# Designing a minibinder against a Bragavirus anti-sigma 70 protein

The target is an anti-sigma 70 protein from Bragavirus, or possibly one domain of it, and the binder is a 76-residue helical miniprotein.

Target sequence: MNKLETLSEIFAVISILIKFESEDIIEDENLFIAFINELGIRNNGKLFNKSNLKSLVKSLSDDEKAKLIEEFNTGHKSTYSLIEMYLNRG

Starting design: SEEEKKEIKKFVDLIMELLAELMAVDNEGGEELINLILAIFKKIAEASGDPELLRQYRRFSAIVRFLIRRKREKKQ

In silico complex, binder last:
């Protein structure tokens, strides 16, 4: 699975968790990492950790970001901006 | 066709809304209904032949199963 496909899955998980009012899973970075690993999402075949998730997100090109924005920007809220905020925090 | 895509989107939105409501109820009856809805969603996704609909089923199923298990562990 390539980088864009992997991040698309992670973004979809976050958008669904927001819809299910389960943001507490996203807000706890360690819990979120454990959650995506349990779902079977992998970083080039390896388990996610805090460092490699941040590196993956930061490696997005402008073209890749544009594709994710188009896929996840829904209606009156910018779901992409909210997802990016969660993934880039500290 | 665009009409078919709109109907599929409405169906997926309905499934998401029902699952969200049932997750909030947090009881044995709700969990049984969730499993039934996911089984119906799976059958519809498989019959449609639409790989996007099948991917959406897999995402929803995995997330819901995790959330149900997490709720069980908290109740012990």
């Amino acid at each position: 699975m390539n980088k864009l496909e992997t991040l698309s899955e992670i973004f979809a998980v976050i958008s669904i968790l927001i819809k299910f009012e389960s943001e507490d899973i996203i807000e706890d970075e360690n819990l979120f990492i454990a959650f995506i690993n349990e779902l079977g999402i992998r970083n080039n075949g390896k388990l996610f950790n805090k460092s490699n998730l941040k590196s993956l997100v930061k490696s997005l090109s402008d073209d890749e970001k544009a594709k994710l924005i188009e896929e996840f920007n829904t209606g009156h809220k910018s779901t992409y901006s909210l997802i990016e905020m969660y993934l880039n925090r500290g | 066709s665009e009409e078919e895509k709109k109907e599929i989107k409405k169906f997926v939105d309905l499934i998401m809304e029902l699952l969200a409501e049932l997750m909030a109820v947090d009881n044995e009856g709700g969990e049984e209904l969730i499993n039934l809805i996911l089984a119906i969603f799976k059958k519809i996704a498989e019959a449609s032949g639409d790989p996007e609909l099948l991917r959406q089923y897999r995402r929803f199923s995995a997330i819901v199963r995790f959330l149900i298990r997490r709720k069980r562990e908290k109740k012990q």

The binder docks through its first and third helices. Its Met16, Leu19, Ala20, Phe60, Ile63, Val64 and Leu67 surround the target's Phe20, while helix 3 also covers target Ile16 and Phe35. Salt bridges join binder Glu17, Arg69 and Arg70 to target Lys19, Glu38 and Asp24, respectively.

All structures and binding effects here are computed predictions, not measurements. Each mutant is built on, and compared with, the best design so far, called the reference. Substitutions are always in the binder.

## 1. Ile63Val

Ile63, in helix 3, lies against target Ile16, Phe20 and Phe35. My read is a probable gain in predicted affinity, and Val63 enters the reference.

Valine keeps those partners and adds target Val13. Binder Arg59 also reaches Val13, and Arg55 pairs with target Glu9. The smaller side chain may let the helix settle closer.

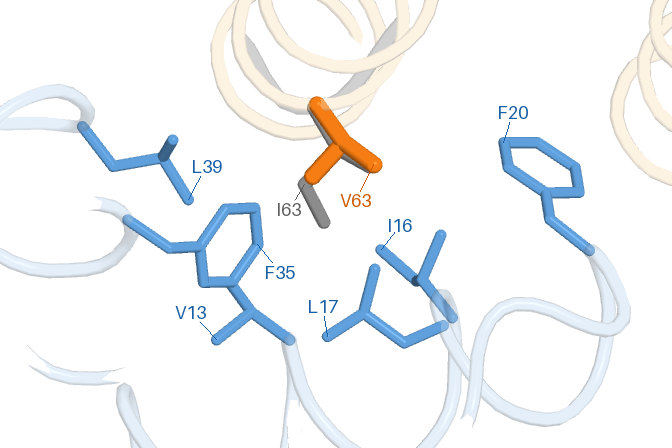
Ile63Val near target Val13, Ile16, Phe20 and Phe35, with the old side chain gray, the new one orange and target residues blue. Each close-up shows one of several predicted models, with close polar atoms joined by dashes; a bond that most other predictions lack is treated as absent in the text.

## 2. Arg55Leu/Arg70Lys

These helix 3 arginines form salt bridges, Arg55 with target Glu9 and Arg70 with target Asp24. Arg70 also touches target Ile25. The mutant's predicted affinity sinks far below the reference.

No reliable docking emerges. Leucine cannot form a salt bridge, and lysine offers fewer hydrogen bonds than arginine, so either could be responsible.

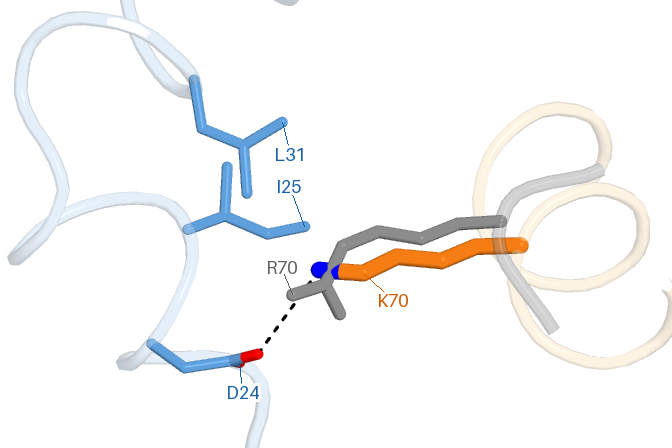
Arg70Lys beside target Asp24, Ile25 and Leu31.

## 3. Val64Tyr/Phe66Met/Leu67Thr/Arg69Lys

Val64 and Leu67 meet target Phe20, Phe66 covers target Ile25, Leu31, Phe35 and Glu38, and Arg69 pairs with Glu38. With these substitutions, modelled binding suffers.

Tyr64 and Lys69 keep their partners. Met66 trades target Ile25 and Leu31 for Leu39, Thr67 only grazes the surface, and binder Leu19 loses Phe20. Thinner hydrophobic packing is a plausible cause.

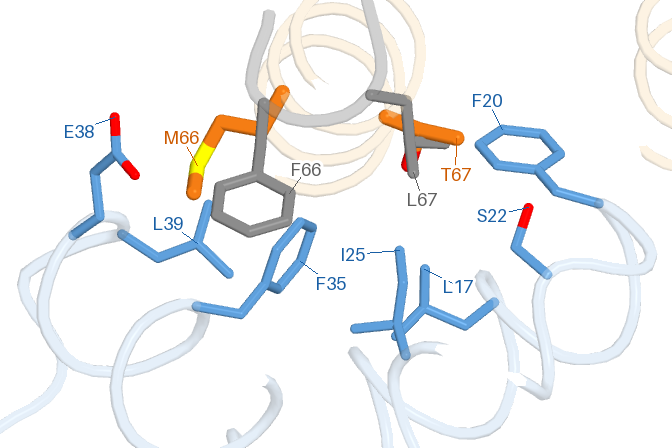
Phe66Met and Leu67Thr among target Phe20, Ile25, Phe35, Glu38 and Leu39.

## 4. Leu19Asp/Phe66Tyr/Leu67Met/Arg70Met

Leu19 and Leu67 flank target Phe20, Phe66 covers the patch around target Phe35, and Arg70 bridges to target Asp24. In predicted binding, the reference has a large advantage.

The mutant finds no dependable pose. Aspartate puts a charge beside a hydrophobic ring and Met70 removes an ion pair, though their effects cannot be separated.

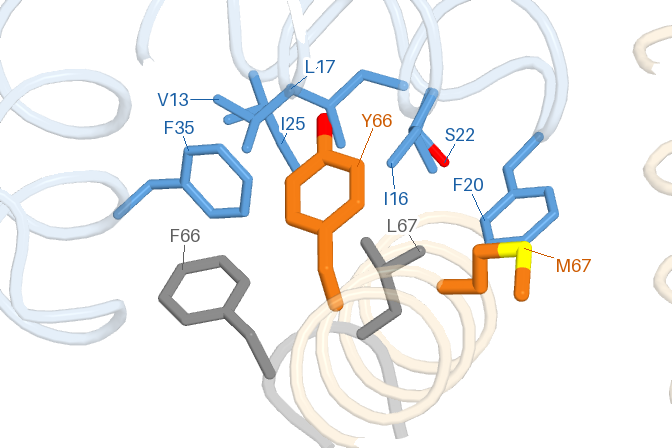
Phe66Tyr and Leu67Met laid onto the reference pose, near target Phe20, Ile25 and Phe35.

## 5. Met16His/Phe60Val/Arg70Ser/Lys74Trp

Met16 contacts target Lys19 and Phe60 contacts target Ile16. Arg70 pairs with target Asp24, which Lys74 only brushes. I read this as a probable loss of modelled affinity.

His16 touches target Ile16 and Lys19, and binder Asp13 gains a bridge to Lys19. But Val60 merely skims Phe20, while Ser70 and Trp74 hold nothing steadily. The lost ring and Asp24 bridge likely outweigh the gains.

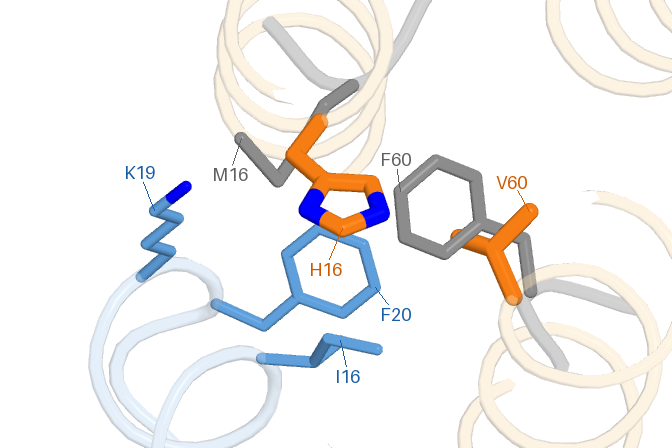
Met16His and Phe60Val facing target Ile16, Lys19 and Phe20.

## 6. Ala20Val/Met23Tyr

In helix 1, Ala20 touches target Phe20, and Met23 has no steady partner. Predicted affinity rises far above the reference, and both substitutions are carried forward.

Val20 meets target Lys19 as well as Phe20, and Tyr23 settles against Phe20. Together they probably bury that ring more completely, though their individual shares are unknown.

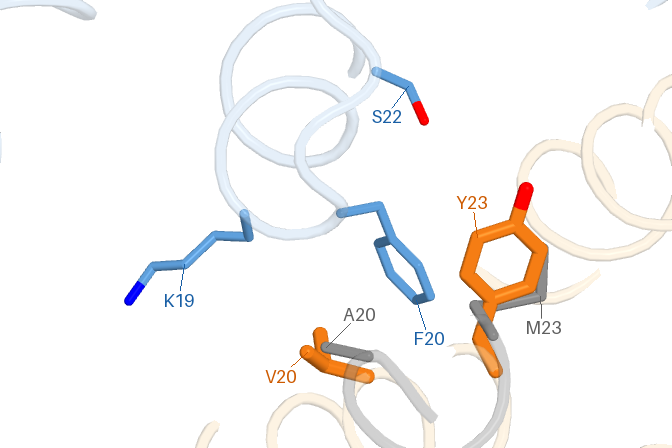
Ala20Val and Met23Tyr around target Lys19, Phe20 and Ser22.

## 7. Arg59Lys/Phe60Tyr/Phe66Leu/Arg69Tyr

Arg59 now bridges to target Glu9 and lies along target Ala12, Val13 and Ile16. Phe60 meets target Ile16, Phe66 meets Ile25, Phe35 and Glu38, and Arg69 pairs with Glu38. Computed binding suffers badly.

Tyr60 retains its contact, and Leu66 exchanges target Ile25 for Leu39. Lys59 just grazes Ala12 and Tyr69 has no stable partner. Losing the Glu9 and Glu38 bridges together probably explains much of the drop.

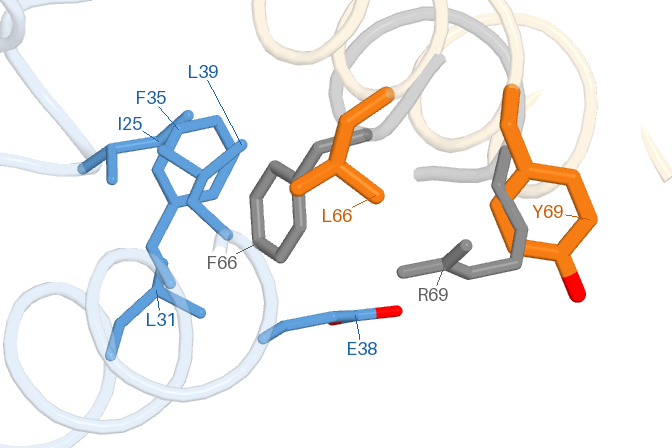
Phe66Leu and Arg69Tyr near target Ile25, Phe35, Glu38 and Leu39.

## 8. Leu19Met/Lys43Ala/Leu54Met/Arg72Lys

Of these residues, only Leu19 steadily touches the target, at Phe20. Predicted binding is about a tie, so the reference stays.

Met19 touches Phe20 more lightly, binder Leu67 picks up target Leu17, and the other substituted positions remain uninvolved. A flexible hydrophobic residue seems tolerable at 19.

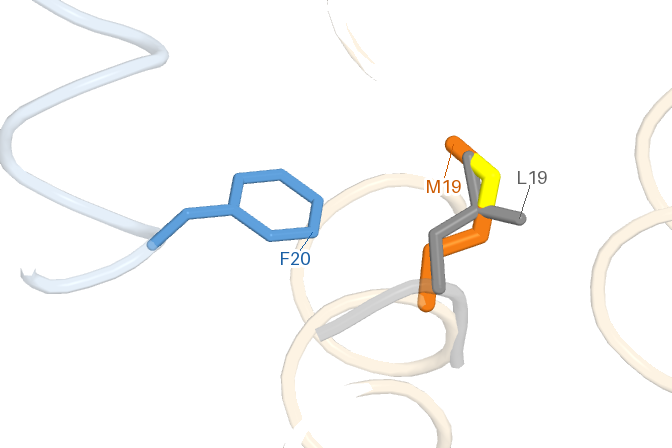
Leu19Met beside target Phe20.

## 9. Arg70Asp

Arg70 pairs with target Asp24 and leans on target Ile25. My reading is a likely loss in predicted affinity.

Asp70 puts a negative charge close to Asp24, presumably turning attraction into repulsion. Small contacts shift elsewhere too. Because this substitution stands alone, it gives direct evidence that position 70 matters.

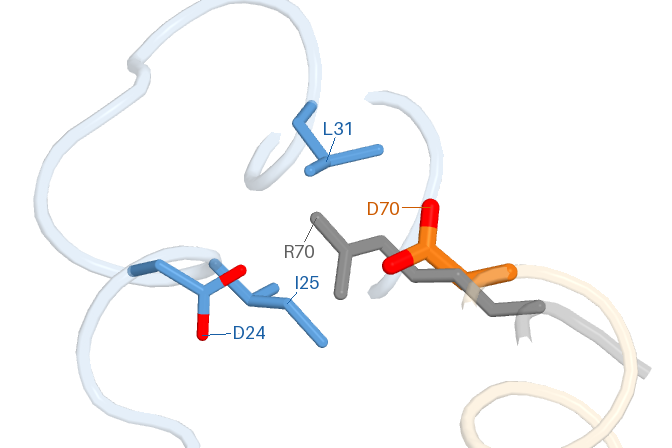
Arg70Asp opposite target Asp24, Ile25 and Leu31.

## 10. Met16Ile/Phe60Tyr/Arg69Lys/Lys71Gln

Met16 touches target Lys19, Phe60 touches target Ile16, Arg69 pairs with target Glu38, and Lys71 has no regular partner. Modelled affinity climbs above the reference, and all four substitutions are kept.

Tyr60 spans target Ile16, Lys19 and Phe20, and Lys69 preserves the bridge. Binder Ile16 only brushes Lys19, Gln71 stays free, and Arg59 and Lys74 shed some contacts. Tyrosine's wider coverage may help, but it is not isolated. Tyr60 and Lys69 each appeared in an earlier losing mutant, so a group's result need not apply to every member.

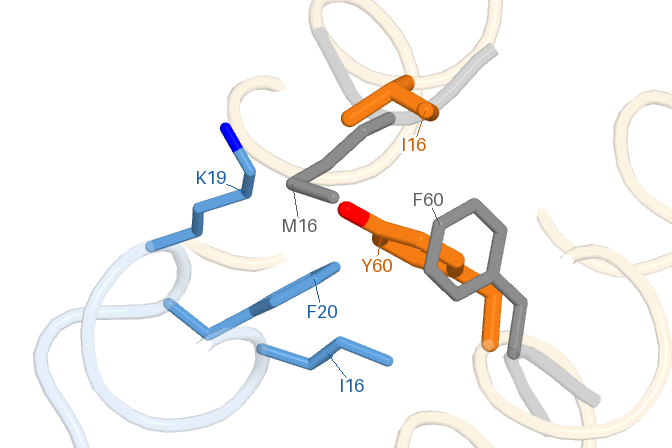
Phe60Tyr and Met16Ile against target Ile16, Lys19 and Phe20.

## 11. Ile16Leu/Phe66Leu/Leu67Glu/Arg70Glu

Binder Ile16 skims target Lys19, Phe66 covers target Ile25, Phe35, Glu38 and Leu39, Leu67 meets Phe20, and Arg70 pairs with Asp24. Here predicted binding suffers severely.

No convincing complex forms. Glu67 would bring charge into a hydrophobic patch, and Glu70 would probably repel target Asp24.

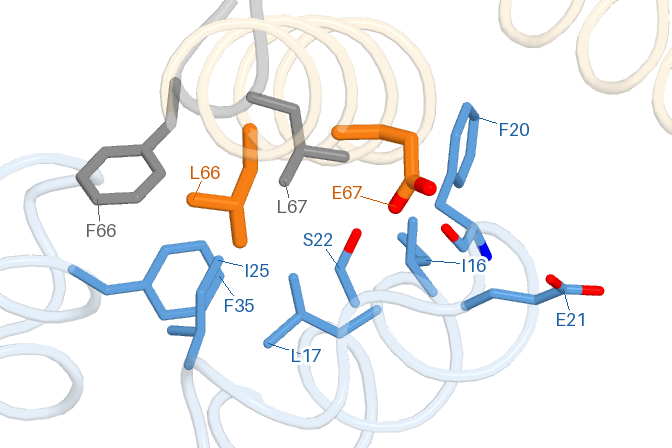
Phe66Leu and Leu67Glu laid onto the reference pose, near target Leu17, Phe20, Ile25 and Phe35.

## 12. Leu19Ile/Val20Ala/Leu67Thr/Arg70Leu

Leu19, Val20 and Leu67 all enclose target Phe20, with Val20 also touching target Lys19. Arg70 holds target Asp24. The computed advantage goes to the reference by a wide margin.

The mutant's placement is uncertain. Smaller residues at 20 and 67 likely uncover the ring, while Leu70 gives up the salt bridge.

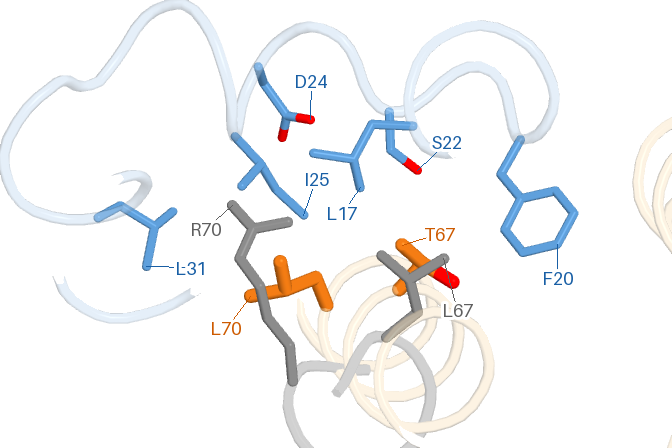
Leu67Thr and Arg70Leu near target Phe20, Asp24 and Ile25.

## 13. Glu31Asp/Lys75Arg

Neither Glu31 in helix 2 nor Lys75 near the C-terminus holds the target steadily. I read no real difference in predicted affinity, and the reference stands.

The replacements keep their charges and stay out of the interface, which probably explains the tie.

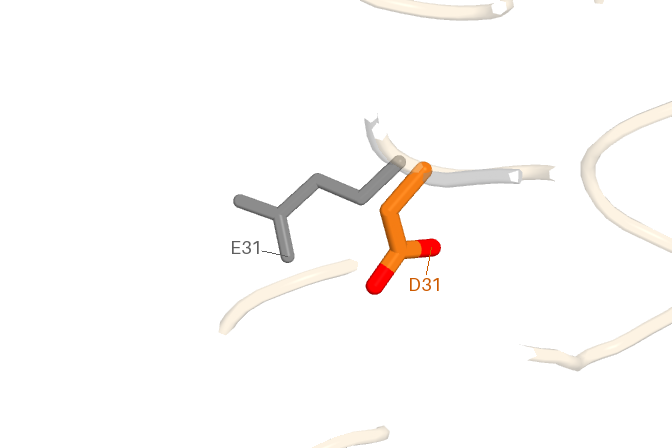
Glu31Asp, with no target residue close enough to draw.

## 14. Leu19Pro/Tyr23Pro/Arg59Lys/Leu67Ala

Leu19, Tyr23 and Leu67 contact target Phe20, while Arg59 bridges to target Glu9 and touches Ala12. Expected affinity falls far below the reference.

No trustworthy pose results. Proline lacks a backbone amide hydrogen, so two of them probably disrupt helix 1, and Ala67 removes further cover from Phe20.

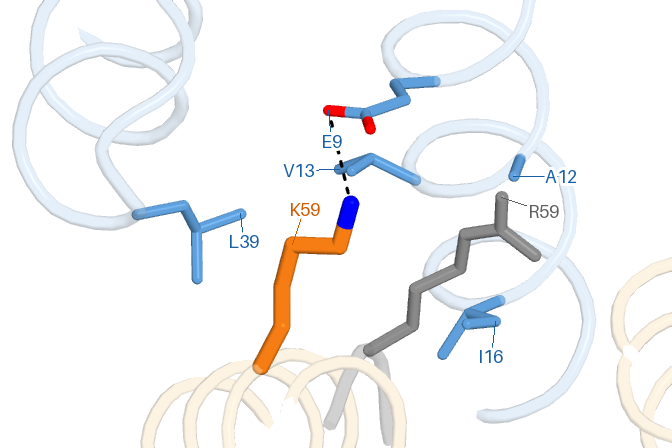
Arg59Lys near target Glu9, Ala12, Val13 and Ile16.

## 15. Val20Ala/Arg59Tyr/Ala62Arg/Leu67Tyr

Val20 meets target Lys19 and Phe20, Arg59 pairs with target Glu9, Ala62 touches target Leu39, and Leu67 meets Phe20. Modelled binding suffers heavily.

The docking is unresolved. Tyr59 cannot make the ion pair, Ala20 offers less surface, and Arg62 and Tyr67 may crowd their sites.

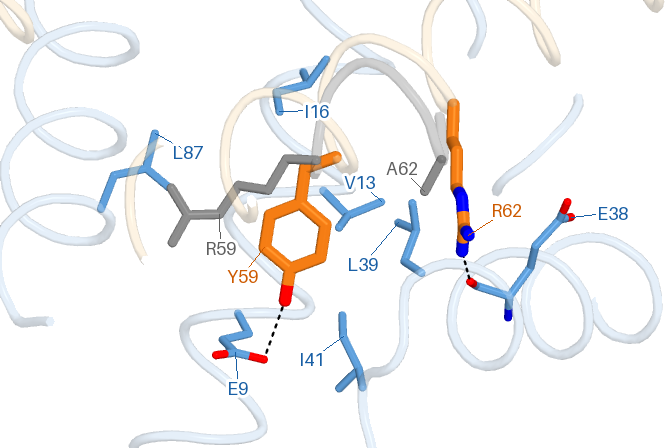
Arg59Tyr and Ala62Arg near target Glu9, Val13, Glu38 and Leu39.

## 16. Asp13Asn/Lys43Gly

Asp13 in helix 1 and Lys43 in helix 2 lack steady target contacts. Mutant and reference roughly tie in predicted binding, so neither substitution is kept.

The new residues also stay clear of the target, suggesting that these positions contribute little.

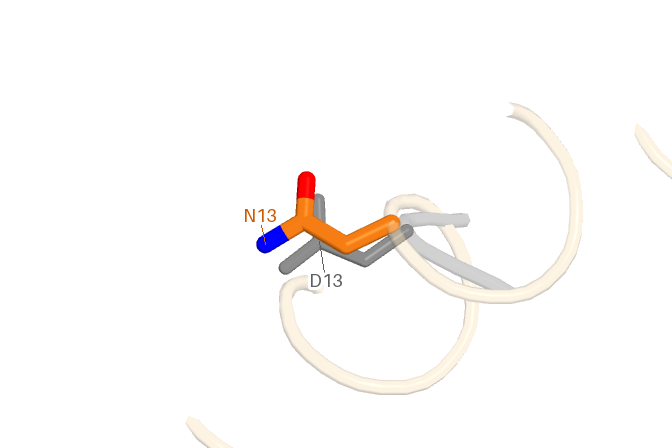
Asp13Asn, with no target residue near enough to show.

## 17. Lys10Arg/Ala62Gly

Lys10 has no consistent partner, and Ala62 rests against target Leu39. My read is essentially unchanged predicted affinity, leaving the reference in place.

Arg10 remains free, Gly62 only grazes Leu39, and binder Arg59 regains target Val13. The alanine's contact appears minor.

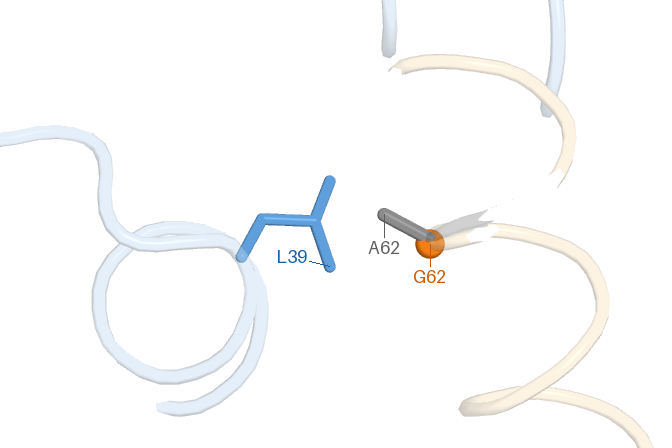
Ala62Gly beside target Leu39.

## The best design

Mutant 10 is the best overall, carrying Met16Ile/Ala20Val/Met23Tyr/Phe60Tyr/Ile63Val/Arg69Lys/Lys71Gln. Its interface is confidently modelled, and its predicted binding is far better than the starting design's.

Final sequence: SEEEKKEIKKFVDLIIELLVELYAVDNEGGEELINLILAIFKKIAEASGDPELLRQYRRYSAVVRFLIKRQREKKQ

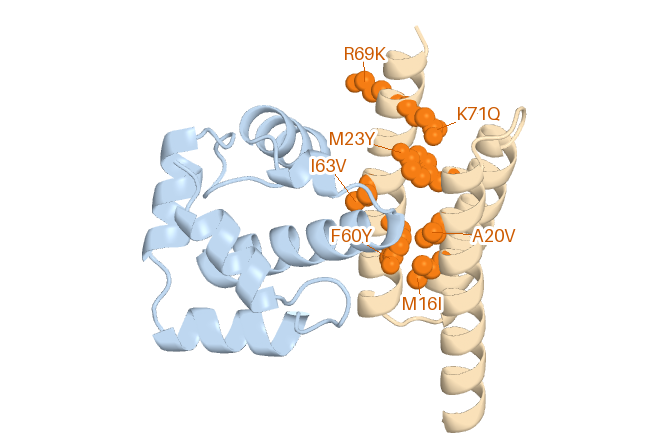
The final complex, with the target pale blue, the binder pale orange and side chains that differ from the start as orange spheres.

## What this target wants

The predictions favor a hydrophobic and aromatic enclosure around target Phe20, supplied by binder Leu19, Val20, Tyr23, Tyr60, Val64 and Leu67. Next to it, they prefer valine to isoleucine at binder position 63, against target Val13, Ile16 and Phe35. Binder Phe66 covers target Ile25, Phe35 and Leu39. Every mutant replacing Phe66 or Leu67 loses predicted affinity, although neither is changed alone.

Around this core, the predictions favor positive charges facing the target's acids: binder Arg59 for Glu9, lysine or arginine at 69 for Glu38, and Arg70 for Asp24.

They disfavor an acid at binder position 70. Less directly, from combined substitutions, they argue against charged or smaller side chains around target Phe20, prolines in helix 1, and giving up the salt bridges. Changes confined to positions away from the interface make little predicted difference.